# Reading a helical groove: single and combined changes in a two-helix minibinder against a TetR/AcrR family regulator

Glu158 is the most distinctive residue of this site: an acid on a target helix, set among greasy neighbours such as Leu101, Leu161 and Val162. The target is a TetR/AcrR family transcriptional regulator from *Paenibacillus*, a family of largely helical proteins that typically repress genes by binding DNA. Around Glu158 lie a hydrophobic groove, an aromatic cluster (Tyr102, Phe105, Tyr166) and two further acids, Asp20 and Glu112.

Target sequence: MTLQKIKTVSLQQFAKKGYDASSLQLIADEVGIKKQSIYAHFKSKDDLFLDIFKDAVDQEILELDRYFQDQSEQSLEVVLRGLIVEFKERYESAMNLRLILYIGFLIPSALESQVQALVTRYVQHKTSLVHGRLATETSVKLRVPAQSAATAYMNLIEGMLVELVYNGTDGFDLRLESSWDIYWHGLIRA

The binder is a 63-residue minibinder. Its helix 1 supplies most of the contacts: Arg13 pairs with target Glu158, while Phe10, Phe11 and Phe21 pack along the groove. Helix 2 adds Lys46, Arg53, Ile57 and Lys60 near the target's acids.

Starting binder sequence: SKPFNPVAAFFERVAIVAALFADRAYREYRASDGKDREKKKRDYEKALEDAIRAIEIFRKTLQ

Co-folded model of the target and the binder:
Amino acid sequence: MTLQKIKTVSLQQFAKKGYDASSLQLIADEVGIKKQSIYAHFKSKDDLFLDIFKDAVDQEILELDRYFQDQSEQSLEVVLRGLIVEFKERYESAMNLRLILYIGFLIPSALESQVQALVTRYVQHKTSLVHGRLATETSVKLRVPAQSAATAYMNLIEGMLVELVYNGTDGFDLRLESSWDIYWHGLIRA
Amino acid sequence: SKPFNPVAAFFERVAIVAALFADRAYREYRASDGKDREKKKRDYEKALEDAIRAIEIFRKTLQ
């Protein structure tokens, strides 16, 4: 119970304020414990952050797997456009997702390589799921190889995430509508 | 030739967002006065440092 409270509060602080603005003292105060109780579980702020970030990546990979399973009977367009919409819908409340997507303000120098490896695992898994769905599609004809479609899709989603992370959701829908229309009609045979 | 790298695209996006936040922090600092000005200056300097680090990480993914 105390360990889970420490991790929940830590995730929220790291995801909302970043690594530098978070401290073990602030986390302990919010949990309602002494800082020494955190040290019973974690050697340092770095050790805590890495554990939280790894859990965030693991959980978001599971969420991606669930999304593609749940949408397995849907059309290619519904699945791929819907994934982008899922990021919009989840961003404000899904602290794991916020932590992963907001890492530019969260990477401690000592942990750069480990965090980059975890991000690599997340991004490669997402890319693999997108590519796999494109490569197995039989209901529409693609103008390009599945790998090229996946590449363009991953560029599109990162552009949408700039909008989401910097400006929030208000401009997101209009930008997605235009970007998706061009991507989709460029992807399928007329 | 180097194939498309979605990890590079991820860190490119991180660098772009960090630069945009540094720009926002700069504009807020320039618009500030009174007792908030020193805090806004420190916020901008931190945001700029973060943007520089994000660009360096992104550059490494292009190697």

Both the structures and the binding effects described here are computed predictions; none has been measured. Each round alters the incumbent, the best design so far, and every change named is in the binder.

## Round 1: F10Y, A18V, L20E

Three helix 1 changes, F10Y, A18V and L20E, are together predicted to be severely damaging, so the incumbent stays. In it, Phe10 packs on target Ile100, Leu101, Val119, Val123 and Glu158, Ala18 grazes Phe105, and Leu20 packs on Tyr166. The altered binder has no reliable modelled placement. Putting a charged glutamate where leucine met an aromatic ring may contribute, but the three effects cannot be separated.

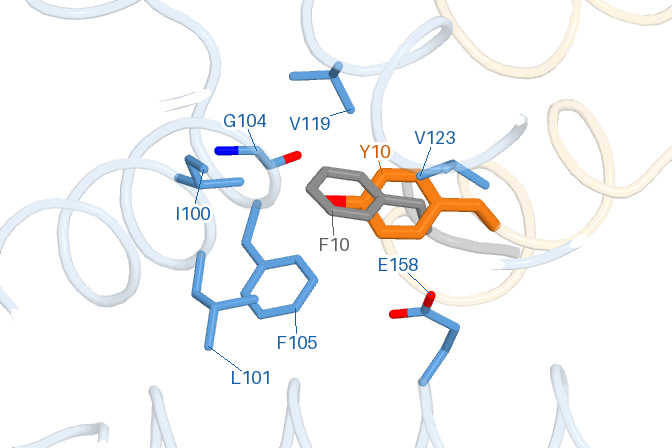
Close-up of F10Y, old side chain gray and new one orange, with target residues including Leu101, Val123 and Glu158 in blue. Throughout, dashed lines are the polar contacts of just the one model drawn; a bond that most other predictions lack is treated as absent in the text.

## Round 2: F10Y

Alone, F10Y is predicted to be tolerated, with affinity about unchanged; the incumbent is kept. Tyr10 hydrogen-bonds to the backbone of target Ile100 and packs on Ile103, Val119 and Val123, but gives up Leu101 and Glu158. Binder Val7 also loses Val123, while Arg53 gains Leu106. The new polar contact probably offsets the lost packing.

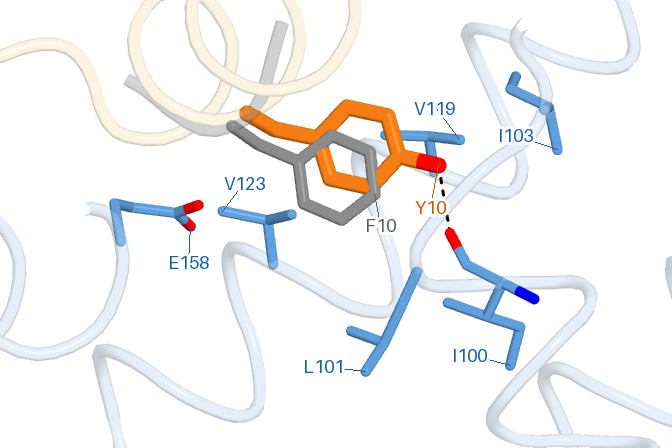
Close-up of F10Y with target residues Ile100, Ile103, Val119 and Val123.

## Round 3: F4R, R13V, A18D

The combination F4R, R13V and A18D is expected to reduce affinity greatly, and none of it is carried forward. Phe4, in the loop before helix 1, packs on target Thr151, Met154 and Asn155. Arg13 forms a salt bridge with Glu158 and a hydrogen bond to the backbone of Leu101; Ala18 only brushes Phe105. No trustworthy pose emerges for the variant. Valine cannot replace arginine's charge, a likely part of the loss.

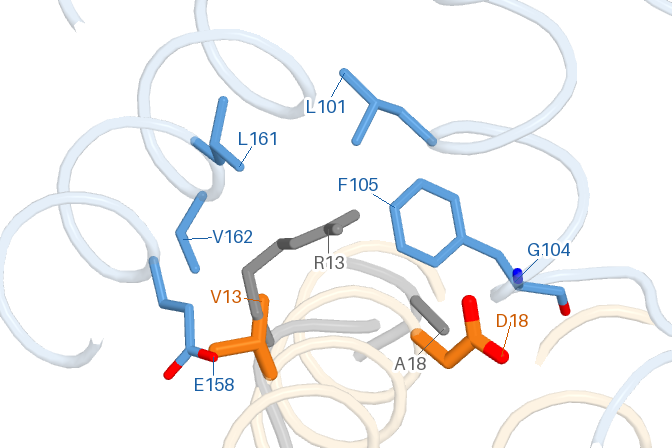
Close-up of R13V and A18D with target residues Leu101, Phe105, Glu158 and Val162.

## Round 4: V7Y, F21L, I57Y

With V7Y and F21L on helix 1 and I57Y on helix 2, binding is predicted to be strongly impaired, and the incumbent remains. Tyr7 keeps target Thr120 but loses Val123. Leu21 keeps Tyr102 and Tyr166 but loses Phe105 and Val165. Tyr57 trades Gln116 for Phe105 and a hydrogen bond to the backbone of Ile107, still touching Glu112. Arg24 even gains a hydrogen bond to Asn167. These gains and losses do not explain so large a drop.

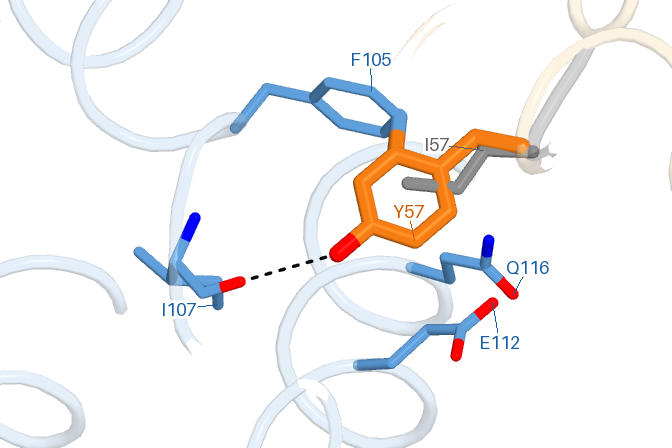
Close-up of I57Y with target residues Phe105, Ile107, Glu112 and Gln116.

## Round 5: F4Y, F21M, R24Y

F4Y, F21M and R24Y come out far behind in the prediction, leaving the incumbent in place. Tyr4 keeps all of Phe4's packing and adds a hydrogen bond to target Asn155. Met21 loses Val165. At the far end of helix 1, Arg24 had hydrogen-bonded to the backbone of Tyr166 and packed on its side chain; Tyr24 only grazes it. Losing that polar anchor may matter, though the change is not isolated.

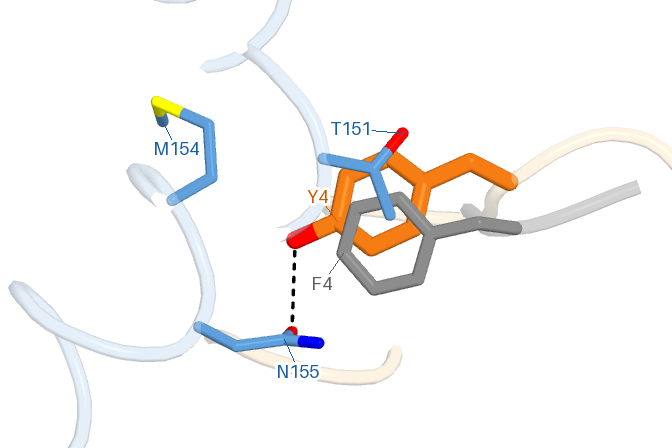
Close-up of F4Y with target residues Thr151, Met154 and Asn155.

## Round 6: F4Y

Tested by itself, F4Y is predicted to be neutral, and Phe4 stays in the incumbent. Tyr4 still packs on target Thr151 and Met154 but no longer on Asn155. Both side chains are large aromatics, which probably explains why the loop accepts either.

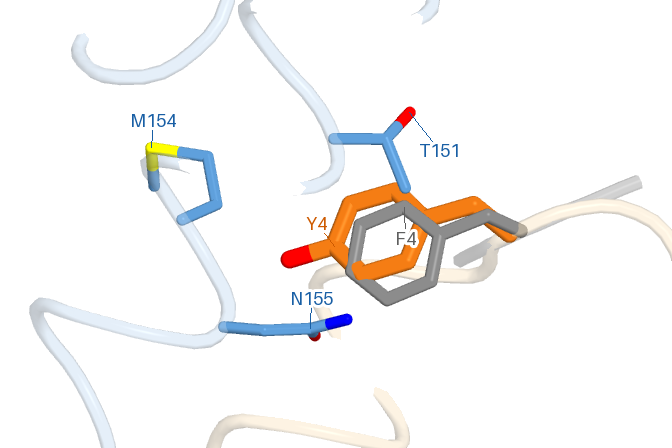
Close-up of F4Y, tested alone, with target residues Thr151, Met154 and Asn155.

## Round 7: F10M

For F10M, predicted affinity is essentially level with the incumbent, which is retained. Met10 holds target Val119 and Val123 and reaches Phe105 and Tyr122, while Ile100, Leu101 and Glu158 drop away. Nearby, Val7 loses Val123 and Phe11 loses Val119, though Arg24 gains a hydrogen bond to Asn167. One hydrophobic side chain seems to substitute for another here.

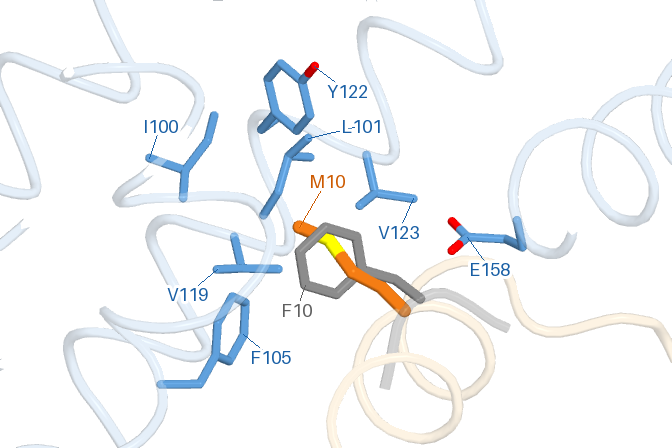
Close-up of F10M with target residues Phe105, Val119, Tyr122 and Val123.

## Round 8: F4D, F10Y, I57V

F4D, F10Y and I57V together are predicted to impair binding, so the incumbent is unchanged. Asp4 makes no lasting contact with the target, and Val57 barely reaches Glu112, having lost Gln116. Tyr10 again hydrogen-bonds to the backbone of Ile100. Arg53 swaps its hydrogen bond to the backbone of Ile107 for a salt bridge with Asp20. Since F10Y alone was neutral, the lost packing at positions 4 and 57 is the likelier source of the drop.

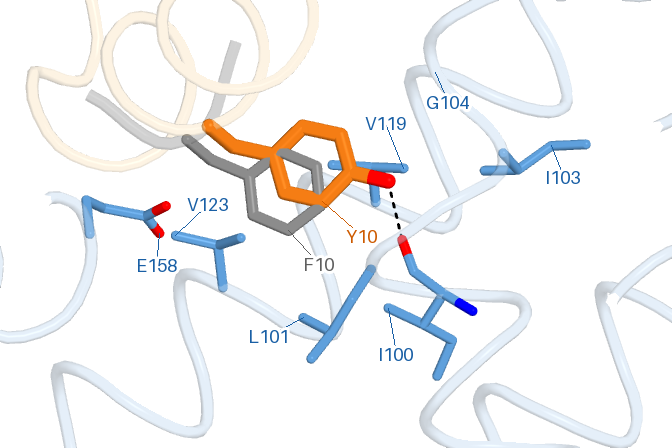
Close-up of F10Y with target residues Ile100, Val119, Val123 and Glu158.

## Round 9: A9L, F21L, I55V

A9L, F21L and I55V are, as a set, predicted to be tolerated, with no clear movement from the incumbent, which stands. On helix 1, Ala9 grazes target Asn155 and Glu158; Leu9 packs on both and on Met154. Leu21 gives up Phe105 and Val165. Position 55, on helix 2, has no steady target contact before or after. Added packing at position 9 may compensate for what is lost at 21.

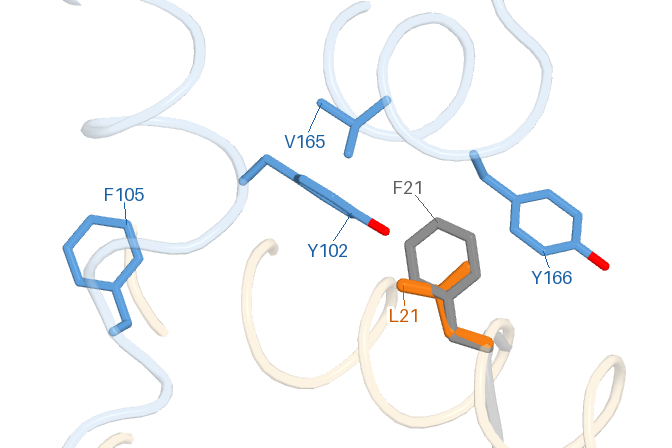
Close-up of F21L with target residues Tyr102, Phe105, Val165 and Tyr166.

## Round 10: F11Y, R13I, R24K

Changing helix 1 by F11Y, R13I and R24K is predicted to be severely damaging; the incumbent holds. Phe11 had packed on target Ile103, Gln116 and Val119, Arg13 had paired with Glu158, and Arg24 had bonded to the backbone of Tyr166. The variant's position on the target is too uncertain to read. Isoleucine, being uncharged, cannot restore the Glu158 salt bridge, a plausible contributor.

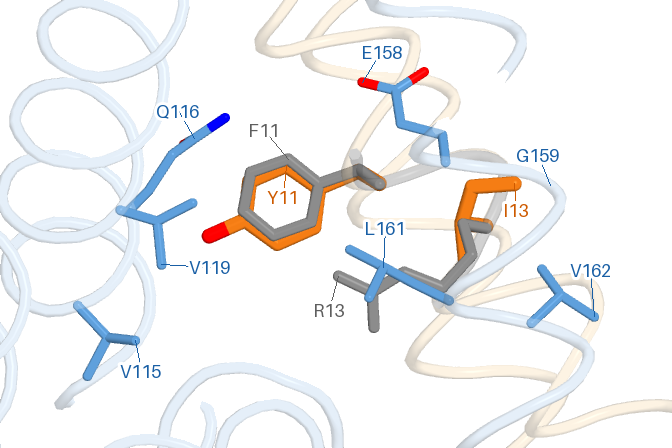
Close-up of R13I and F11Y with target residues Gln116, Val119, Glu158 and Val162.

## Round 11: A9N, R13L, R24W

A9N, R13L and R24W are expected to reduce affinity sharply, and all three are dropped. Ala9 had only light contact with target Asn155 and Glu158, whereas Arg13 and Arg24 each had a hydrogen bond to the target backbone. No dependable arrangement of the new side chains is predicted. Both arginines lose their charge, which may weaken the polar anchoring.

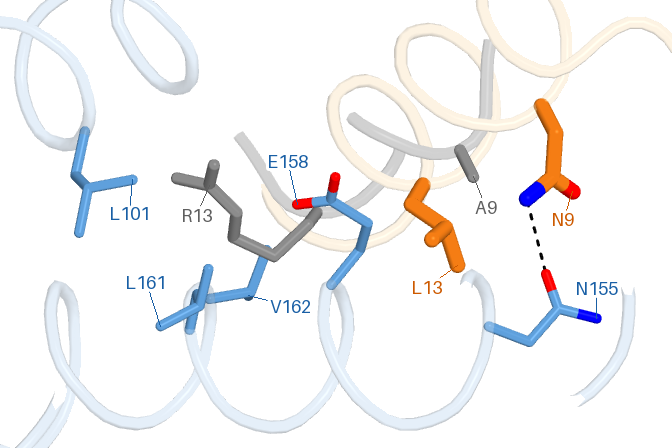
Close-up of R13L and A9N with target residues Leu101, Asn155, Glu158 and Leu161.

## Round 12: F4Y, F10W, R59L

The trio F4Y, F10W and R59L comes out behind in the prediction, and the incumbent continues. Tyr4 keeps Phe4's contacts. Trp10 retains target Ile100, Leu101, Val119 and Val123, adds Tyr122 and loses Glu158; Val7 loses Val123. Position 59, on helix 2, has no steady target contact in either version. With F4Y neutral alone, tryptophan's extra bulk is a suspect, but R59L is not excluded.

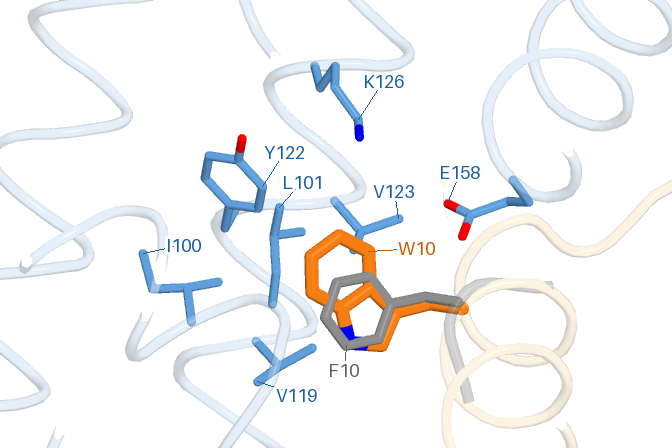
Close-up of F10W with target residues Leu101, Tyr122, Val123 and Glu158.

## Round 13: V14L, F21M, K40A

V14L, F21M and K40A are jointly predicted to impair binding, and the incumbent is kept. Leu14 packs on target Gly104, which Val14 merely grazed. Met21 keeps only Tyr166, losing Tyr102, Phe105 and Val165. Residue 40, on helix 2, has no steady target contact either way. Replacing an aromatic ring with a flexible chain beside the aromatic cluster may account for some of the loss.

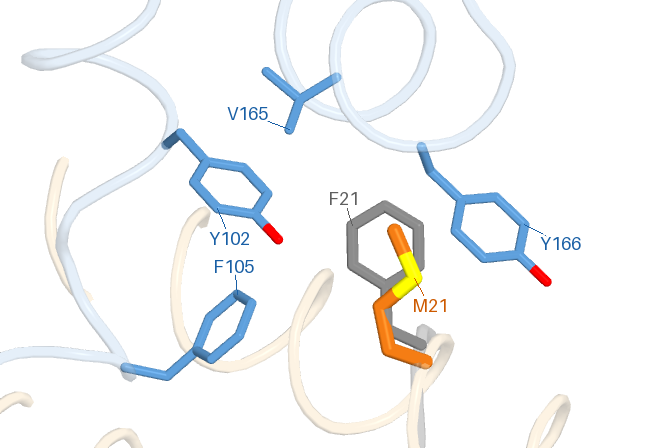
Close-up of F21M with target residues Tyr102, Phe105, Val165 and Tyr166.

## Round 14: R13E, A18K, R24D

Charge is altered at three helix 1 positions by R13E, A18K and R24D, and binding is predicted to be strongly impaired; the incumbent survives. Arg13's salt bridge with target Glu158 and Arg24's hydrogen bond to the Tyr166 backbone are the main contacts at stake. The variant's pose is unresolved. Glu13 would bring negative charge towards the acid Glu158, so repulsion is a reasonable inference.

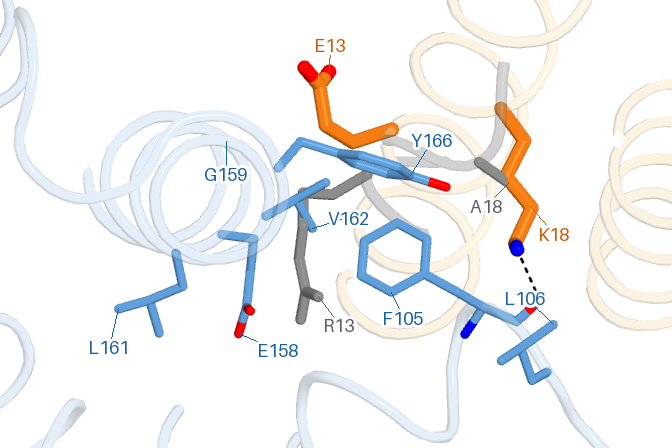
Close-up of R13E and A18K with target residues Phe105, Glu158, Val162 and Tyr166.

## Round 15: F10A

The single change F10A is predicted to be advantageous and becomes part of the new incumbent. Ala10 merely grazes target Phe105, Val119, Val123 and Glu158, where Phe10 packed firmly, and Pro6 loses Val123. Arg53, on helix 2, gains a salt bridge with Asp20 and moves its backbone hydrogen bond from Ile107 to Leu106. The contacts at position 10 do not explain the gain; perhaps a smaller residue lets the rest of the interface settle better.

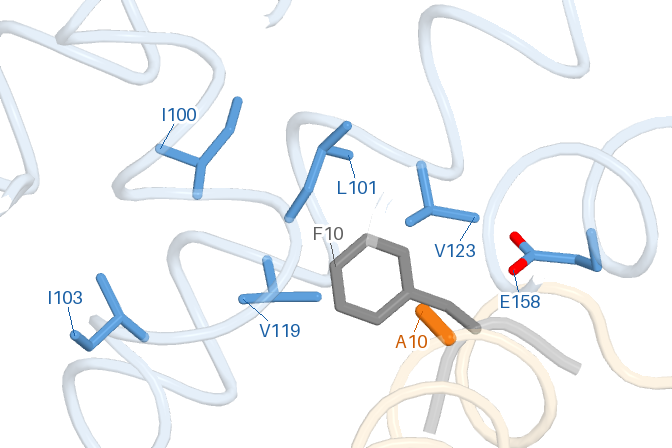
Close-up of F10A with target residues Ile100, Leu101, Val119, Val123 and Glu158.

## Round 16: F4L, R53K, A54L

Added to F10A, the changes F4L, R53K and A54L are predicted to improve binding, and all three are carried forward. Leu4 loses Phe4's side-chain packing, but its backbone hydrogen-bonds to target Asn155. Lys53 exchanges Asp20 for a salt bridge with Glu112, which Lys60 gives up, and bonds to the backbone of Ile107. Leu54 packs on Phe105, where Ala54 had only brushed Leu106. Pro3 and Pro6 gain packing too. Leucine's larger hydrophobic surface may help, but no single change can claim the credit.

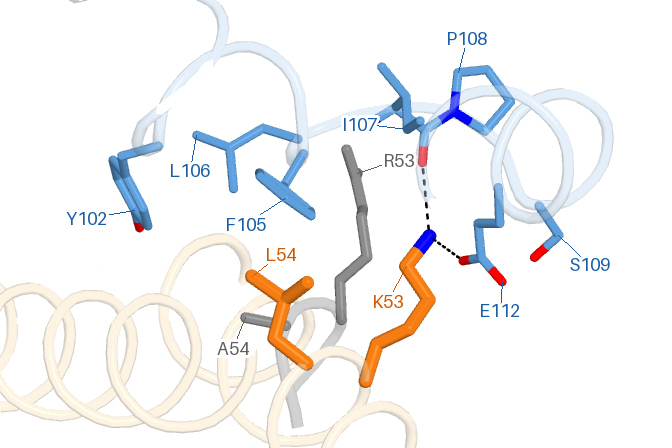
Close-up of R53K and A54L with target residues Phe105, Leu106, Ile107 and Glu112.

## Round 17: F11Y, R13K, F21M

Against this new incumbent, F11Y, R13K and F21M are together predicted to be severely damaging and are not adopted. Phe11 packs on target Phe105 and Gln116, Arg13 grips Glu158 and the Leu101 backbone, and Phe21 packs on Tyr102, Val165 and Tyr166. The variant yields no reliable pose. Lysine keeps the positive charge at 13, so charge loss cannot be the explanation here, and the contacts leave the cause open.

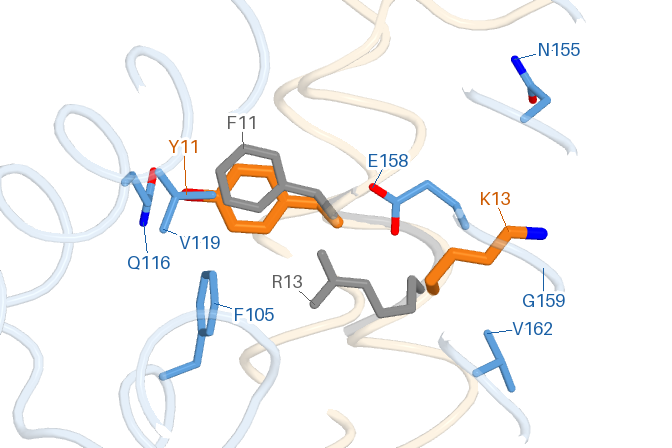
Close-up of R13K and F11Y, the variant laid onto the earlier design's pose, with target residues Phe105, Gln116 and Glu158.

## Round 18: A10R

A10R, made alone, is predicted to be strongly damaging, so Ala10 remains. Arg10 appears well connected: it forms a salt bridge with target Glu158, hydrogen-bonds to the Leu101 backbone, and packs on Leu101 and Val123. Yet Arg13 loses its own bond to that backbone, Leu4 loses its backbone bond to Asn155, and Ala9 loses Glu158. The newcomer probably competes with Arg13 rather than adding to it.

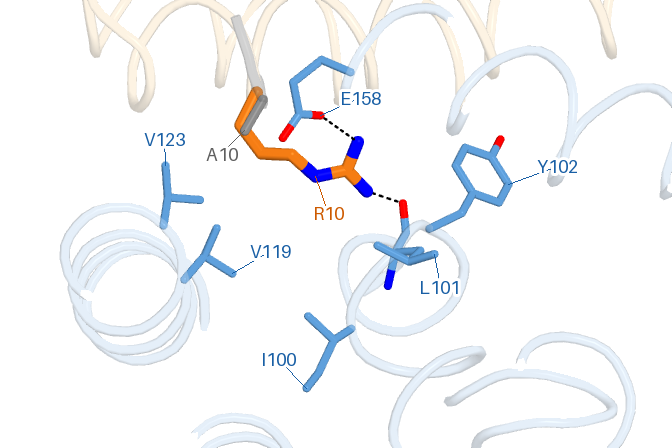
Close-up of A10R with target residues Leu101, Val119, Val123 and Glu158.

## The best design and what the target favors

The best design carries F4L, F10A, R53K and A54L, and is predicted to bind far better than the start.

Final binder sequence: SKPLNPVAAAFERVAIVAALFADRAYREYRASDGKDREKKKRDYEKALEDAIKLIEIFRKTLQ

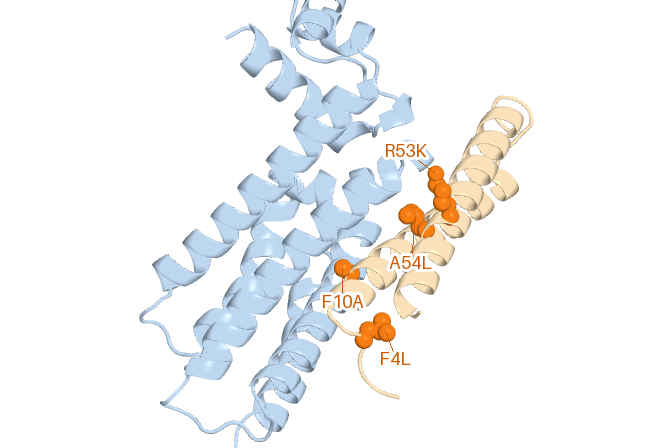
The whole final complex, target pale blue and binder pale orange, with side chains that differ from the start as orange spheres.

The predictions favor a binder that keeps arginine at position 13, facing target Glu158 and the Leu101 backbone. Every set replacing it, even with lysine, falls far behind, though never in isolation. Arg24, at the Tyr166 backbone, shows a similar pattern with the same caveat.

Position 10 favors a small residue: alanine outdoes phenylalanine, tyrosine and methionine are merely neutral, and arginine is harmful. Phe21 suits the aromatic cluster of Tyr102 and Tyr166; leucine is tolerated in one combination, while methionine appears only in losing ones. Position 4 accepts phenylalanine or tyrosine, and leucine within a winning set; charged residues there appear only in losing sets.

On helix 2, positive charge at positions 46 and 53 suits the acids Asp20 and Glu112, and a hydrophobic residue at 54 can meet Phe105. Ile57 is best left alone, since both replacements occur in losing sets. Above all, the predictions advise against acids near Glu158, and against assuming that an extra salt bridge must help: A10R gains one and still falls far behind.